Scientist: Which surface of the target does this antibody Fv cover? The target is an HMA domain-containing protein from Bacillaceae.

Target sequence: MNEITVSVAGMKGEDCIQRIESALLSLNGIERALADLKEETVTIVYDEEAVEVSAIMQTIEEAGYQPA

Starting design: VH: EVQLVQSGAEVKKPGASVKVSCKASGYIFLYHLIHWVRQAPGQGLEWIGGIYPSRGTTFYRRKFQGRVTMTADTSTSTVYMELSSLRSEDTAVYYCARNHAFSGYIAYWGQGTLVTVSS VL: DVQVTQSPSSLSASVGDRVTITCRSSESLLGYGGKNFLSWYLHKPGKAPQLLIYEASNRASGVPDRFSGSGSGTDFTLTISSLQPEDFATYYCQQYDDLPHTFGQGTKVEIK

Co-folded model of the target and the binder:
């Protein structure tokens, strides 16, 4: 298991927490996803053998946000 | 495969409360926000609020703040919407709905629950 | 609150007609990556609403290609290129950029 914290632009309404967390948790290999609206970050715990960081970043983009 | 099944129609008097249930299946209950939307006779769709079961977070439209309570029971995959101090203008079909996995747009709807408020 | 306003409130049309419905938002719905947080629904009495369009221009799964969405920012359009008998319904836009997620007032499409 690895943990990363990603800066995310475009986090606007409070429901963006649910949007980002729901999108990430739907990926196979994600253990935990915790969005922080105030810090504009998402912390992800994932199985690095099941999911790549590029898929994590793409999922955030597909939800309508910009990962840094 | 996603299904949202709501409780049956209710008839209530002004001043009473109503509690509508919405049982979810076909997905991981904790991962998705459940919205509540209503349509009064001759009116359009009106968003009431929502609940995110993973965090227990609720979001209420201001006009319903203080009269609406949304709760989630993870053991039964069921959300509840309770509306108190009912008035005749609360007569409506109430829908629970689930958004898409990664966006706020509603993708799945329950069948609707008619709540009639009459004296 | 972000308000969305539809035009017209109602219209009469015949099978085969091209129908255009507009939705105007009080604030821009354009997010990062060029995504617009606007959806379109079809609603018939006695049935649950049905998603037609999400992100302003993407057809939902199973929605016929005669339905299309366009626009960006504050001005959006739903177009039905050739109206079918099953398309007589009320249509709603909804913004989902900010809470509360607001619906337009609806556009009733009636048979002429």
């Amino acid at each position: 298991m690895n943990e990363i914290t990603v800066s995310v632009a475009g986090m606007k309404g409070e429901d963006c927490i649910q949007r980002i967390e729901s999108a990430l948790l739907s990926l196979n290999g994600i253990e935990r996803a915790l969005a922080d609206l105030k810090e504009e970050t998402v912390t992800i715990v994932y199985d690095e053998e099941a999911v790549e960081v590029s898929a994590i970043m793409q999922t955030i983009e597909e939800a309508g946000y910009q990962p840094a | 495969e996603v299904q949202l099944v709501q409780s049956g129609a209710e008839v209530k008097k002004p001043g009473a409360s109503v509690k509508v249930s919405c049982k979810a299946s076909g997905y991981i209950f904790l991962y998705h926000l459940i919205h509540w939307v209503r349509q009064a006779p001759g009116q359009g769709l009106e968003w009431i609020g929502g609940i995110y079961p993973s965090r227990g977070t609720t979001f209420y439209r201001r006009k319903f703040q203080g009269r609406v309570t949304m709760t989630a029971d993870t053991s039964t995959s069921t959300v509840y919407m309770e509306l108190s101090s009912l008035r005749s203008e609360d007569t409506a079909v109430y829908y629970c709905a689930r958004n898409h996995a990664f966006s706020g747009y509603i993708a799945y709807w329950g069948q609707g629950t008619l709540v009639t408020v009459s004296s | 609150d972000v308000q969305v306003t539809q035009s017209p409130s109602s219209l009469s049309a015949s099978v085969g007609d091209r129908v255009t419905i507009t939705c105007r938002s009080s604030e821009s719905l354009l997010g990062y990556g060029g995504k617009n947080f606007l959806s379109w629904y079809l609603h018939k009495p006695g049935k649950a609403p049905q998603l037609l369009i999400y992100e302003a221009s993407n057809r939902a799964s199973g929605v016929p290609d005669r339905f299309s969405g366009s626009g960006s920012g504050t001005d959006f359009t739903l177009t039905i290129s050739s109206l079918q008998p099953e398309d007589f319904a009320t249509y709603y836009c909804q913004q989902y950029d900010d809470l509360p997620h607001t619906f337009g007032q609806g556009t009733k499409v009636e048979i002429k």

Colleague: Mainly the helix running through Q18, R19, E21 and S22, the acidic loop before it at E14 and D15, and the end of another helix around E62 and A63. Structures and outcomes here all come from computational prediction, not measurement. Binder residues carry VH or VL, and unprefixed residues are the target's. Numbering is sequential along each chain.

Scientist: Each mutant is compared with the parent, the best design so far. Does VH R55K compromise binding relative to the starting design?

Colleague: Yes, it is predicted to. In CDR-H2, the arginine lies against I17, forms a salt bridge with E21 and hydrogen-bonds to the backbone of A35. The mutant cannot be placed reliably. Lysine keeps the charge, so the site probably needs the reach and multiple hydrogen-bond donors of arginine's guanidinium group.

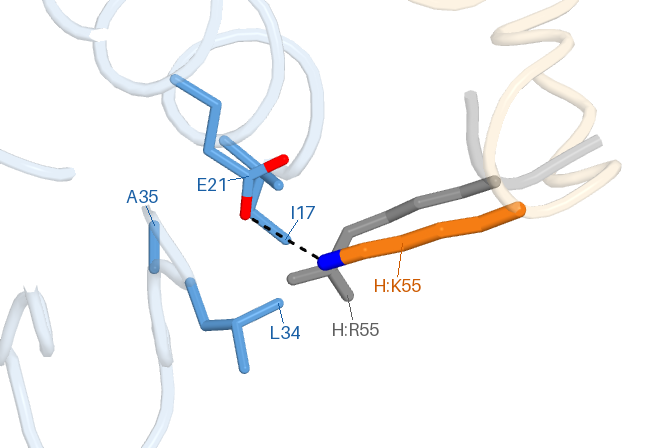
VH R55K near target I17, E21, L34 and A35, with the old side chain gray, the new one orange and target residues blue. In every panel, a dashed line is a polar contact in that particular model; the text follows the consensus of the predictions, so the two can differ.

Scientist: Should VH S103D be considered a downgrade from the parent?

Colleague: Yes, a predicted downgrade. This CDR-H3 serine only grazes R19. An aspartate might be expected to pair with that arginine, but the mutant's structure is too uncertain to show any pairing. The cost of stripping water from a carboxylate may outweigh the attraction.

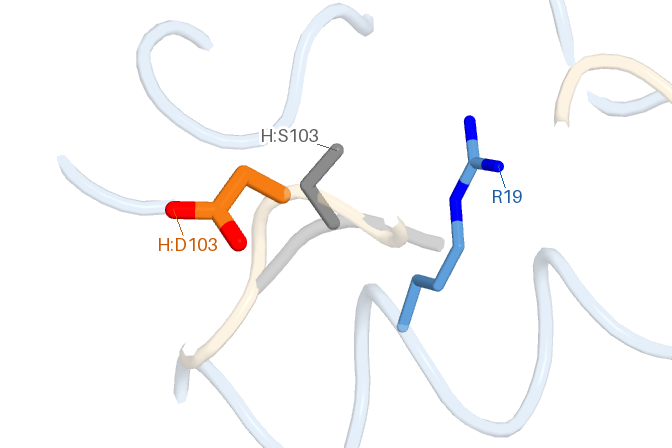
VH S103D beside target R19.

Scientist: Would VH F102V bind the target better or worse than the parent?

Colleague: Better, by prediction, and it becomes the parent. The CDR-H3 phenylalanine rests on A23 and A63, whereas valine rests on E62 and A63. A compact hydrophobic group may fit more easily against these helices. The gain comes despite losing hydrogen bonds from VH N99 to Q18 and from the VH A101 backbone to S22, along with the contact between VL K35 and G64.

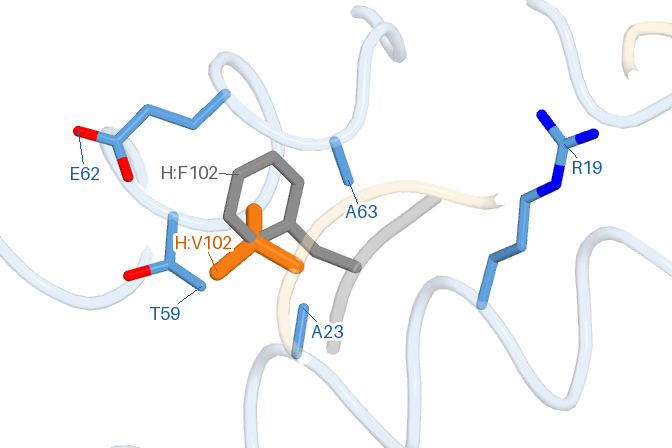
VH F102V among target R19, A23, T59, E62 and A63.

Scientist: Does VH F59Y compromise binding relative to that parent?

Colleague: No, it is a computed improvement and is carried forward. Either ring at this CDR-H2 position lies against E14, and VH V102 now also reaches A23. The hydroxyl may suit the polar surroundings of the acidic loop, though no new hydrogen bond appears.

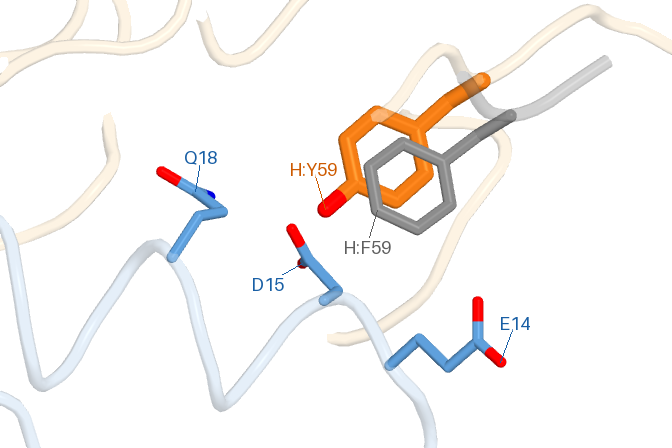
VH F59Y near target E14, D15 and Q18.

Scientist: I would like to know whether VL Y96L counts as a downgrade.

Colleague: It does in the predictions. This CDR-L3 residue hydrogen-bonds to R19 through its backbone, and leucine preserves that bond. VL F37 gains contact with R19, while VH V102 loses A23. The tyrosine ring may help support the surrounding loops.

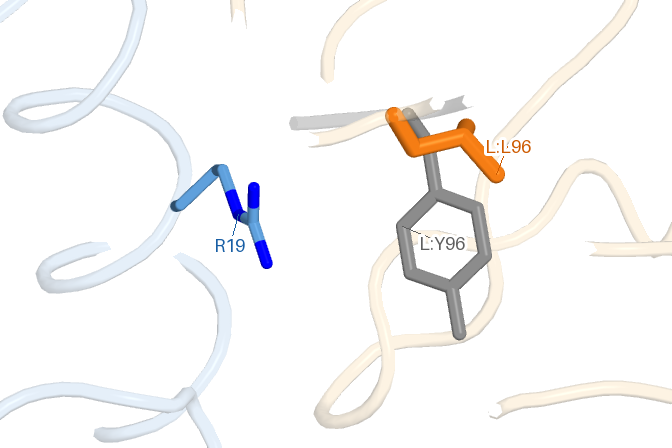
VL Y96L beside target R19.

Scientist: Would the VH Y52L mutant bind better or worse?

Colleague: Far worse, as modelled. The CDR-H2 tyrosine lies against Q18 and hydrogen-bonds to E21, the glutamate that VH R55 also engages. No dependable arrangement emerges with leucine. It has neither the flat ring nor the hydroxyl, and either loss could matter.

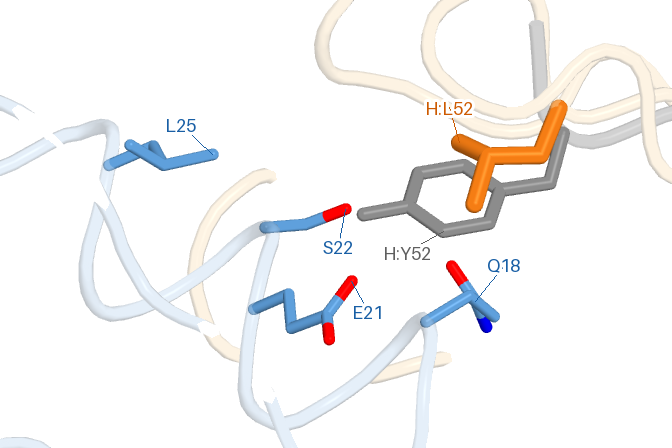
VH Y52L with target Q18, E21, S22 and L25.

Scientist: Does VL D97G compromise binding?

Colleague: Yes, predicted binding weakens. This CDR-L3 aspartate forms a salt bridge with K12 in the starting design, but in the current parent it only brushes D15 and R19. Glycine keeps a faint contact with R19. That small difference explains little, though glycine may make the loop too flexible.

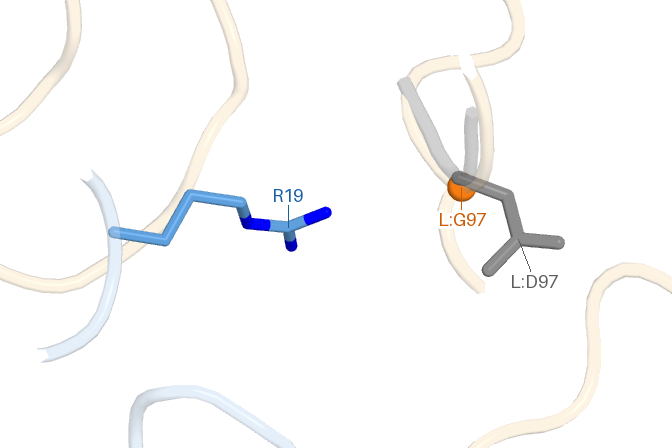
VL D97G near target R19.

Scientist: Is VH Y59A a downgrade from the parent?

Colleague: Yes, a large one in the predictions. Tyrosine lies against E14, while alanine makes no lasting contact with the target. New hydrogen bonds, from VH T57 to E14 and between the backbones of VL Y32 and G64, do not compensate. With tyrosine ahead of phenylalanine and alanine far behind tyrosine, the ring probably supplies the reach and the hydroxyl refines the fit.

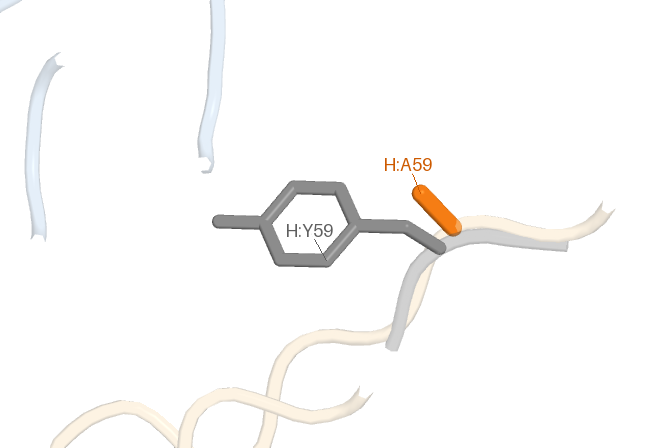
VH Y59A, with the old binder laid onto the new pose and no target residue close enough to draw.

Scientist: Would VH N99G bind better or worse than the parent?

Colleague: Much worse, according to the prediction. This CDR-H3 asparagine only skims Q18 in the parent, and the mutant has no trustworthy placement. So light a contact does not explain so large a drop. Asparagine may help hold the loop in a shape that glycine lets relax.

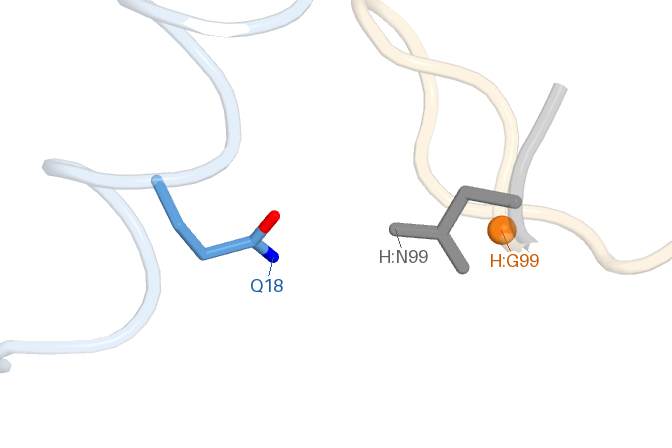
VH N99G near target Q18, with the mutant laid onto the parent's pose.

Scientist: Does VL K35F compromise binding?

Colleague: Yes, it is expected to. The CDR-L1 lysine sits against E62, and so does phenylalanine, but VH V102 loses contact with A23 and A63. A positive charge plausibly suits this acidic helix end better than a neutral ring, even without a salt bridge.

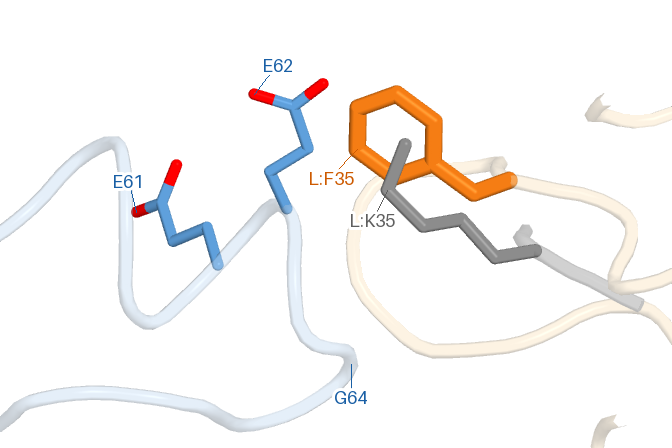
VL K35F beside target E61, E62 and G64.

Scientist: Should we regard VL L99D as a downgrade?

Colleague: Yes, a severe predicted downgrade. Both side chains at this CDR-L3 position lie against D15, so the substitution puts one carboxylate beside another, with E14 nearby. Repulsion is the likely cause. VH V102 also loses A23, and the mutant falls behind even though VL H101 gains packing against D15 and VL Y32 gains a backbone hydrogen bond with G64.

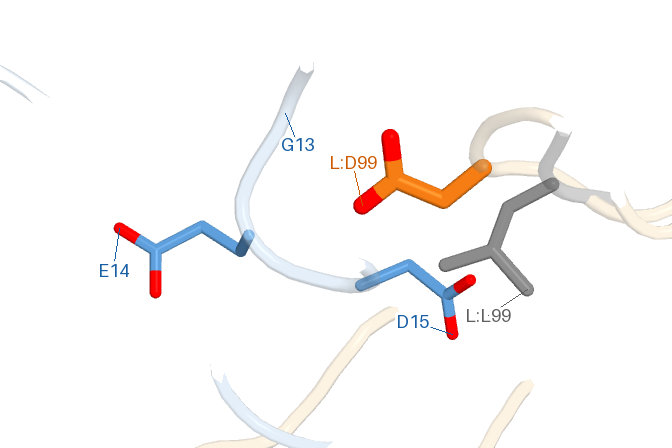
VL L99D near target G13, E14 and D15.

Scientist: Would VL K35T bind better or worse?

Colleague: Worse than the parent, as computed. The short threonine gives up lysine's contact with E62 and finds no steady replacement, and VH V102 again loses A23 and A63. Since both a bulky neutral residue and a small polar one fall short, lysine's combination of length and charge seems useful.

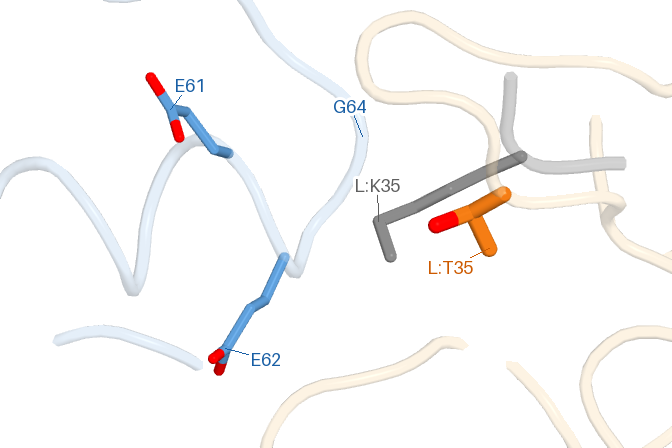
VL K35T beside target E61, E62 and G64.

Scientist: Does VH G104L compromise binding relative to the parent?

Colleague: Yes, predicted binding drops sharply. The CDR-H3 glycine makes only glancing contact with R19, and the mutant's position on the target is unresolved. There may be no room for a side chain so near the helix, or the loop may need backbone angles that favor glycine.

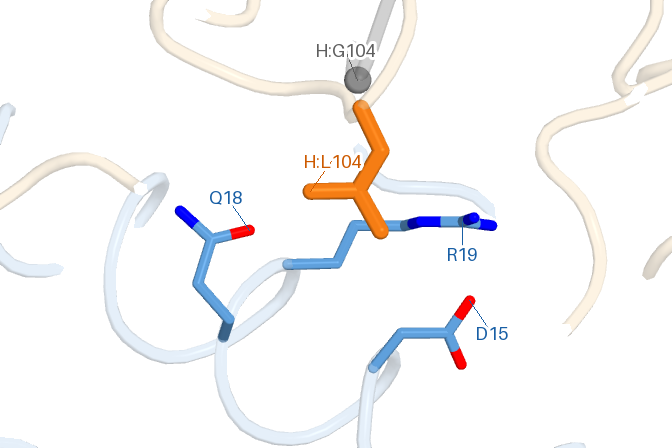
VH G104L with target D15, Q18 and R19.

Scientist: Would you call VH Y31F a downgrade?

Colleague: Yes, going by the prediction. Either CDR-H1 residue makes a backbone hydrogen bond to S22 and leans on L25. Elsewhere, VH V102 loses A23, but the local contacts do not explain why the hydroxyl helps.

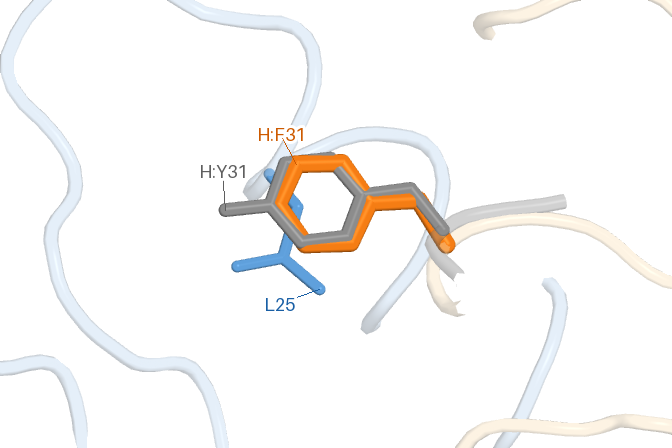
VH Y31F beside target L25.

Scientist: Would VH H32L bind better or worse than the parent?

Colleague: Worse, as modelled. In the parent, this CDR-H1 histidine lightly touches S22 and S26. Leucine settles against S22 and the hydrogen bond from VH N99 to Q18 returns, while VH V102 loses A23. The serines may prefer a polar neighbor, even one that packs less closely.

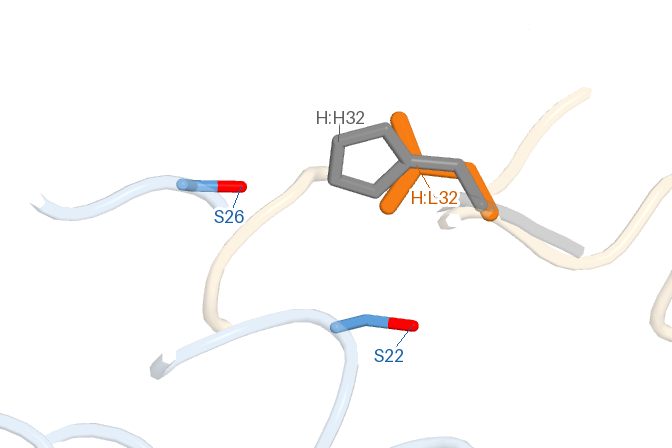
VH H32L near target S22 and S26.

Scientist: Does VH S54L compromise binding?

Colleague: No, it is a predicted improvement, and this mutant becomes the parent. The CDR-H2 serine has no persistent target contact, whereas leucine just reaches E21 and L25. It may extend the hydrophobic cover near L25, although such light contacts make that explanation tentative.

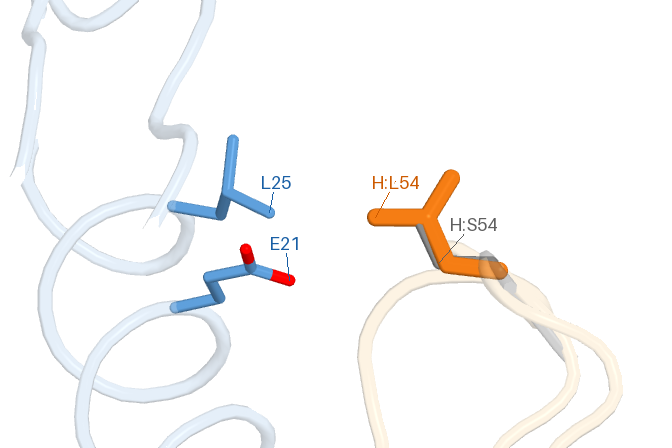
VH S54L near target E21 and L25.

Scientist: Should VH L33I be considered a downgrade from this parent?

Colleague: Yes, a computed downgrade. Both isomers at this CDR-H1 position lie against Q18, and the mutant adds a hydrogen bond from the VL D97 backbone to R19. The contacts do not account for the loss. Isoleucine branches closer to the backbone, which may fit less well.

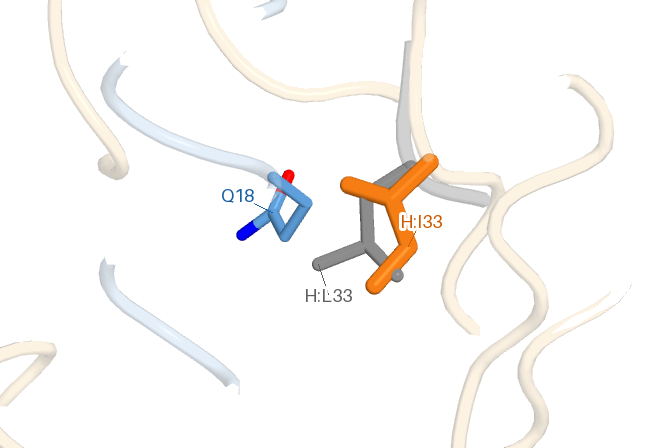
VH L33I beside target Q18.

Scientist: Would VL Y96L, made on the current parent, bind better or worse?

Colleague: Worse again, by prediction. The backbone hydrogen bond to R19 survives, and this time VH A101 gains a backbone-to-backbone hydrogen bond with A23. Leucine loses in both backgrounds with different side effects, which suggests a structural role for the tyrosine that target contacts do not reveal.

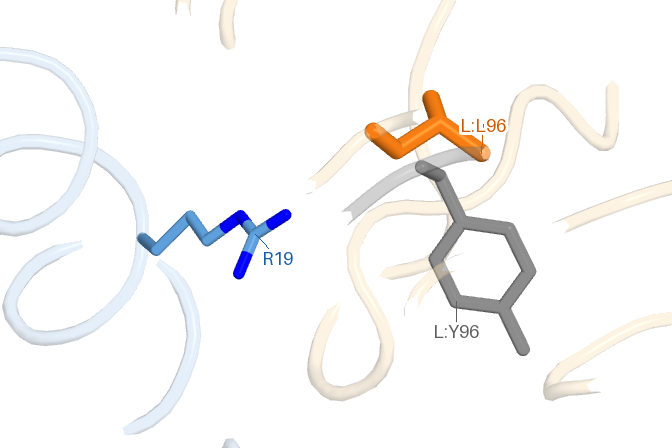
VL Y96L with target R19.

Scientist: Which design ranks best overall?

Colleague: The one carrying VH F102V + VH F59Y + VH S54L. Its predicted binding is far better than the starting design's, and its interface is modelled with confidence.

Final design: VH: EVQLVQSGAEVKKPGASVKVSCKASGYIFLYHLIHWVRQAPGQGLEWIGGIYPLRGTTYYRRKFQGRVTMTADTSTSTVYMELSSLRSEDTAVYYCARNHAVSGYIAYWGQGTLVTVSS VL: DVQVTQSPSSLSASVGDRVTITCRSSESLLGYGGKNFLSWYLHKPGKAPQLLIYEASNRASGVPDRFSGSGSGTDFTLTISSLQPEDFATYYCQQYDDLPHTFGQGTKVEIK

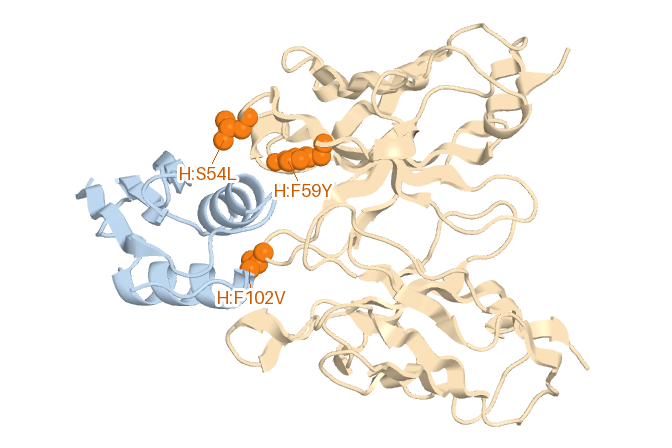
The whole final complex, with the target pale blue, the binder pale orange and side chains that differ from the start as orange spheres.

Scientist: What does this target want from a binder?

Colleague: Along the central helix, the predictions favor tyrosine at VH 52 and arginine at VH 55, both engaging E21, with leucine at VH 33 against Q18. Toward S22 and L25, they prefer tyrosine at VH 31, histidine at VH 32 and leucine at VH 54. The acidic loop is best met by tyrosine at VH 59 and leucine at VL 99, and the patch around E62 and A63 by a compact valine at VH 102 and a long, positive lysine at VL 35.

They disfavor aspartate at VL 99 or VH 103, bulk at VH 104, and removing the rings at VH 52, VH 59 or VL 96. They also disfavor glycine in place of VH N99 or VL D97, so a side chain that scarcely meets the target may still be worth keeping.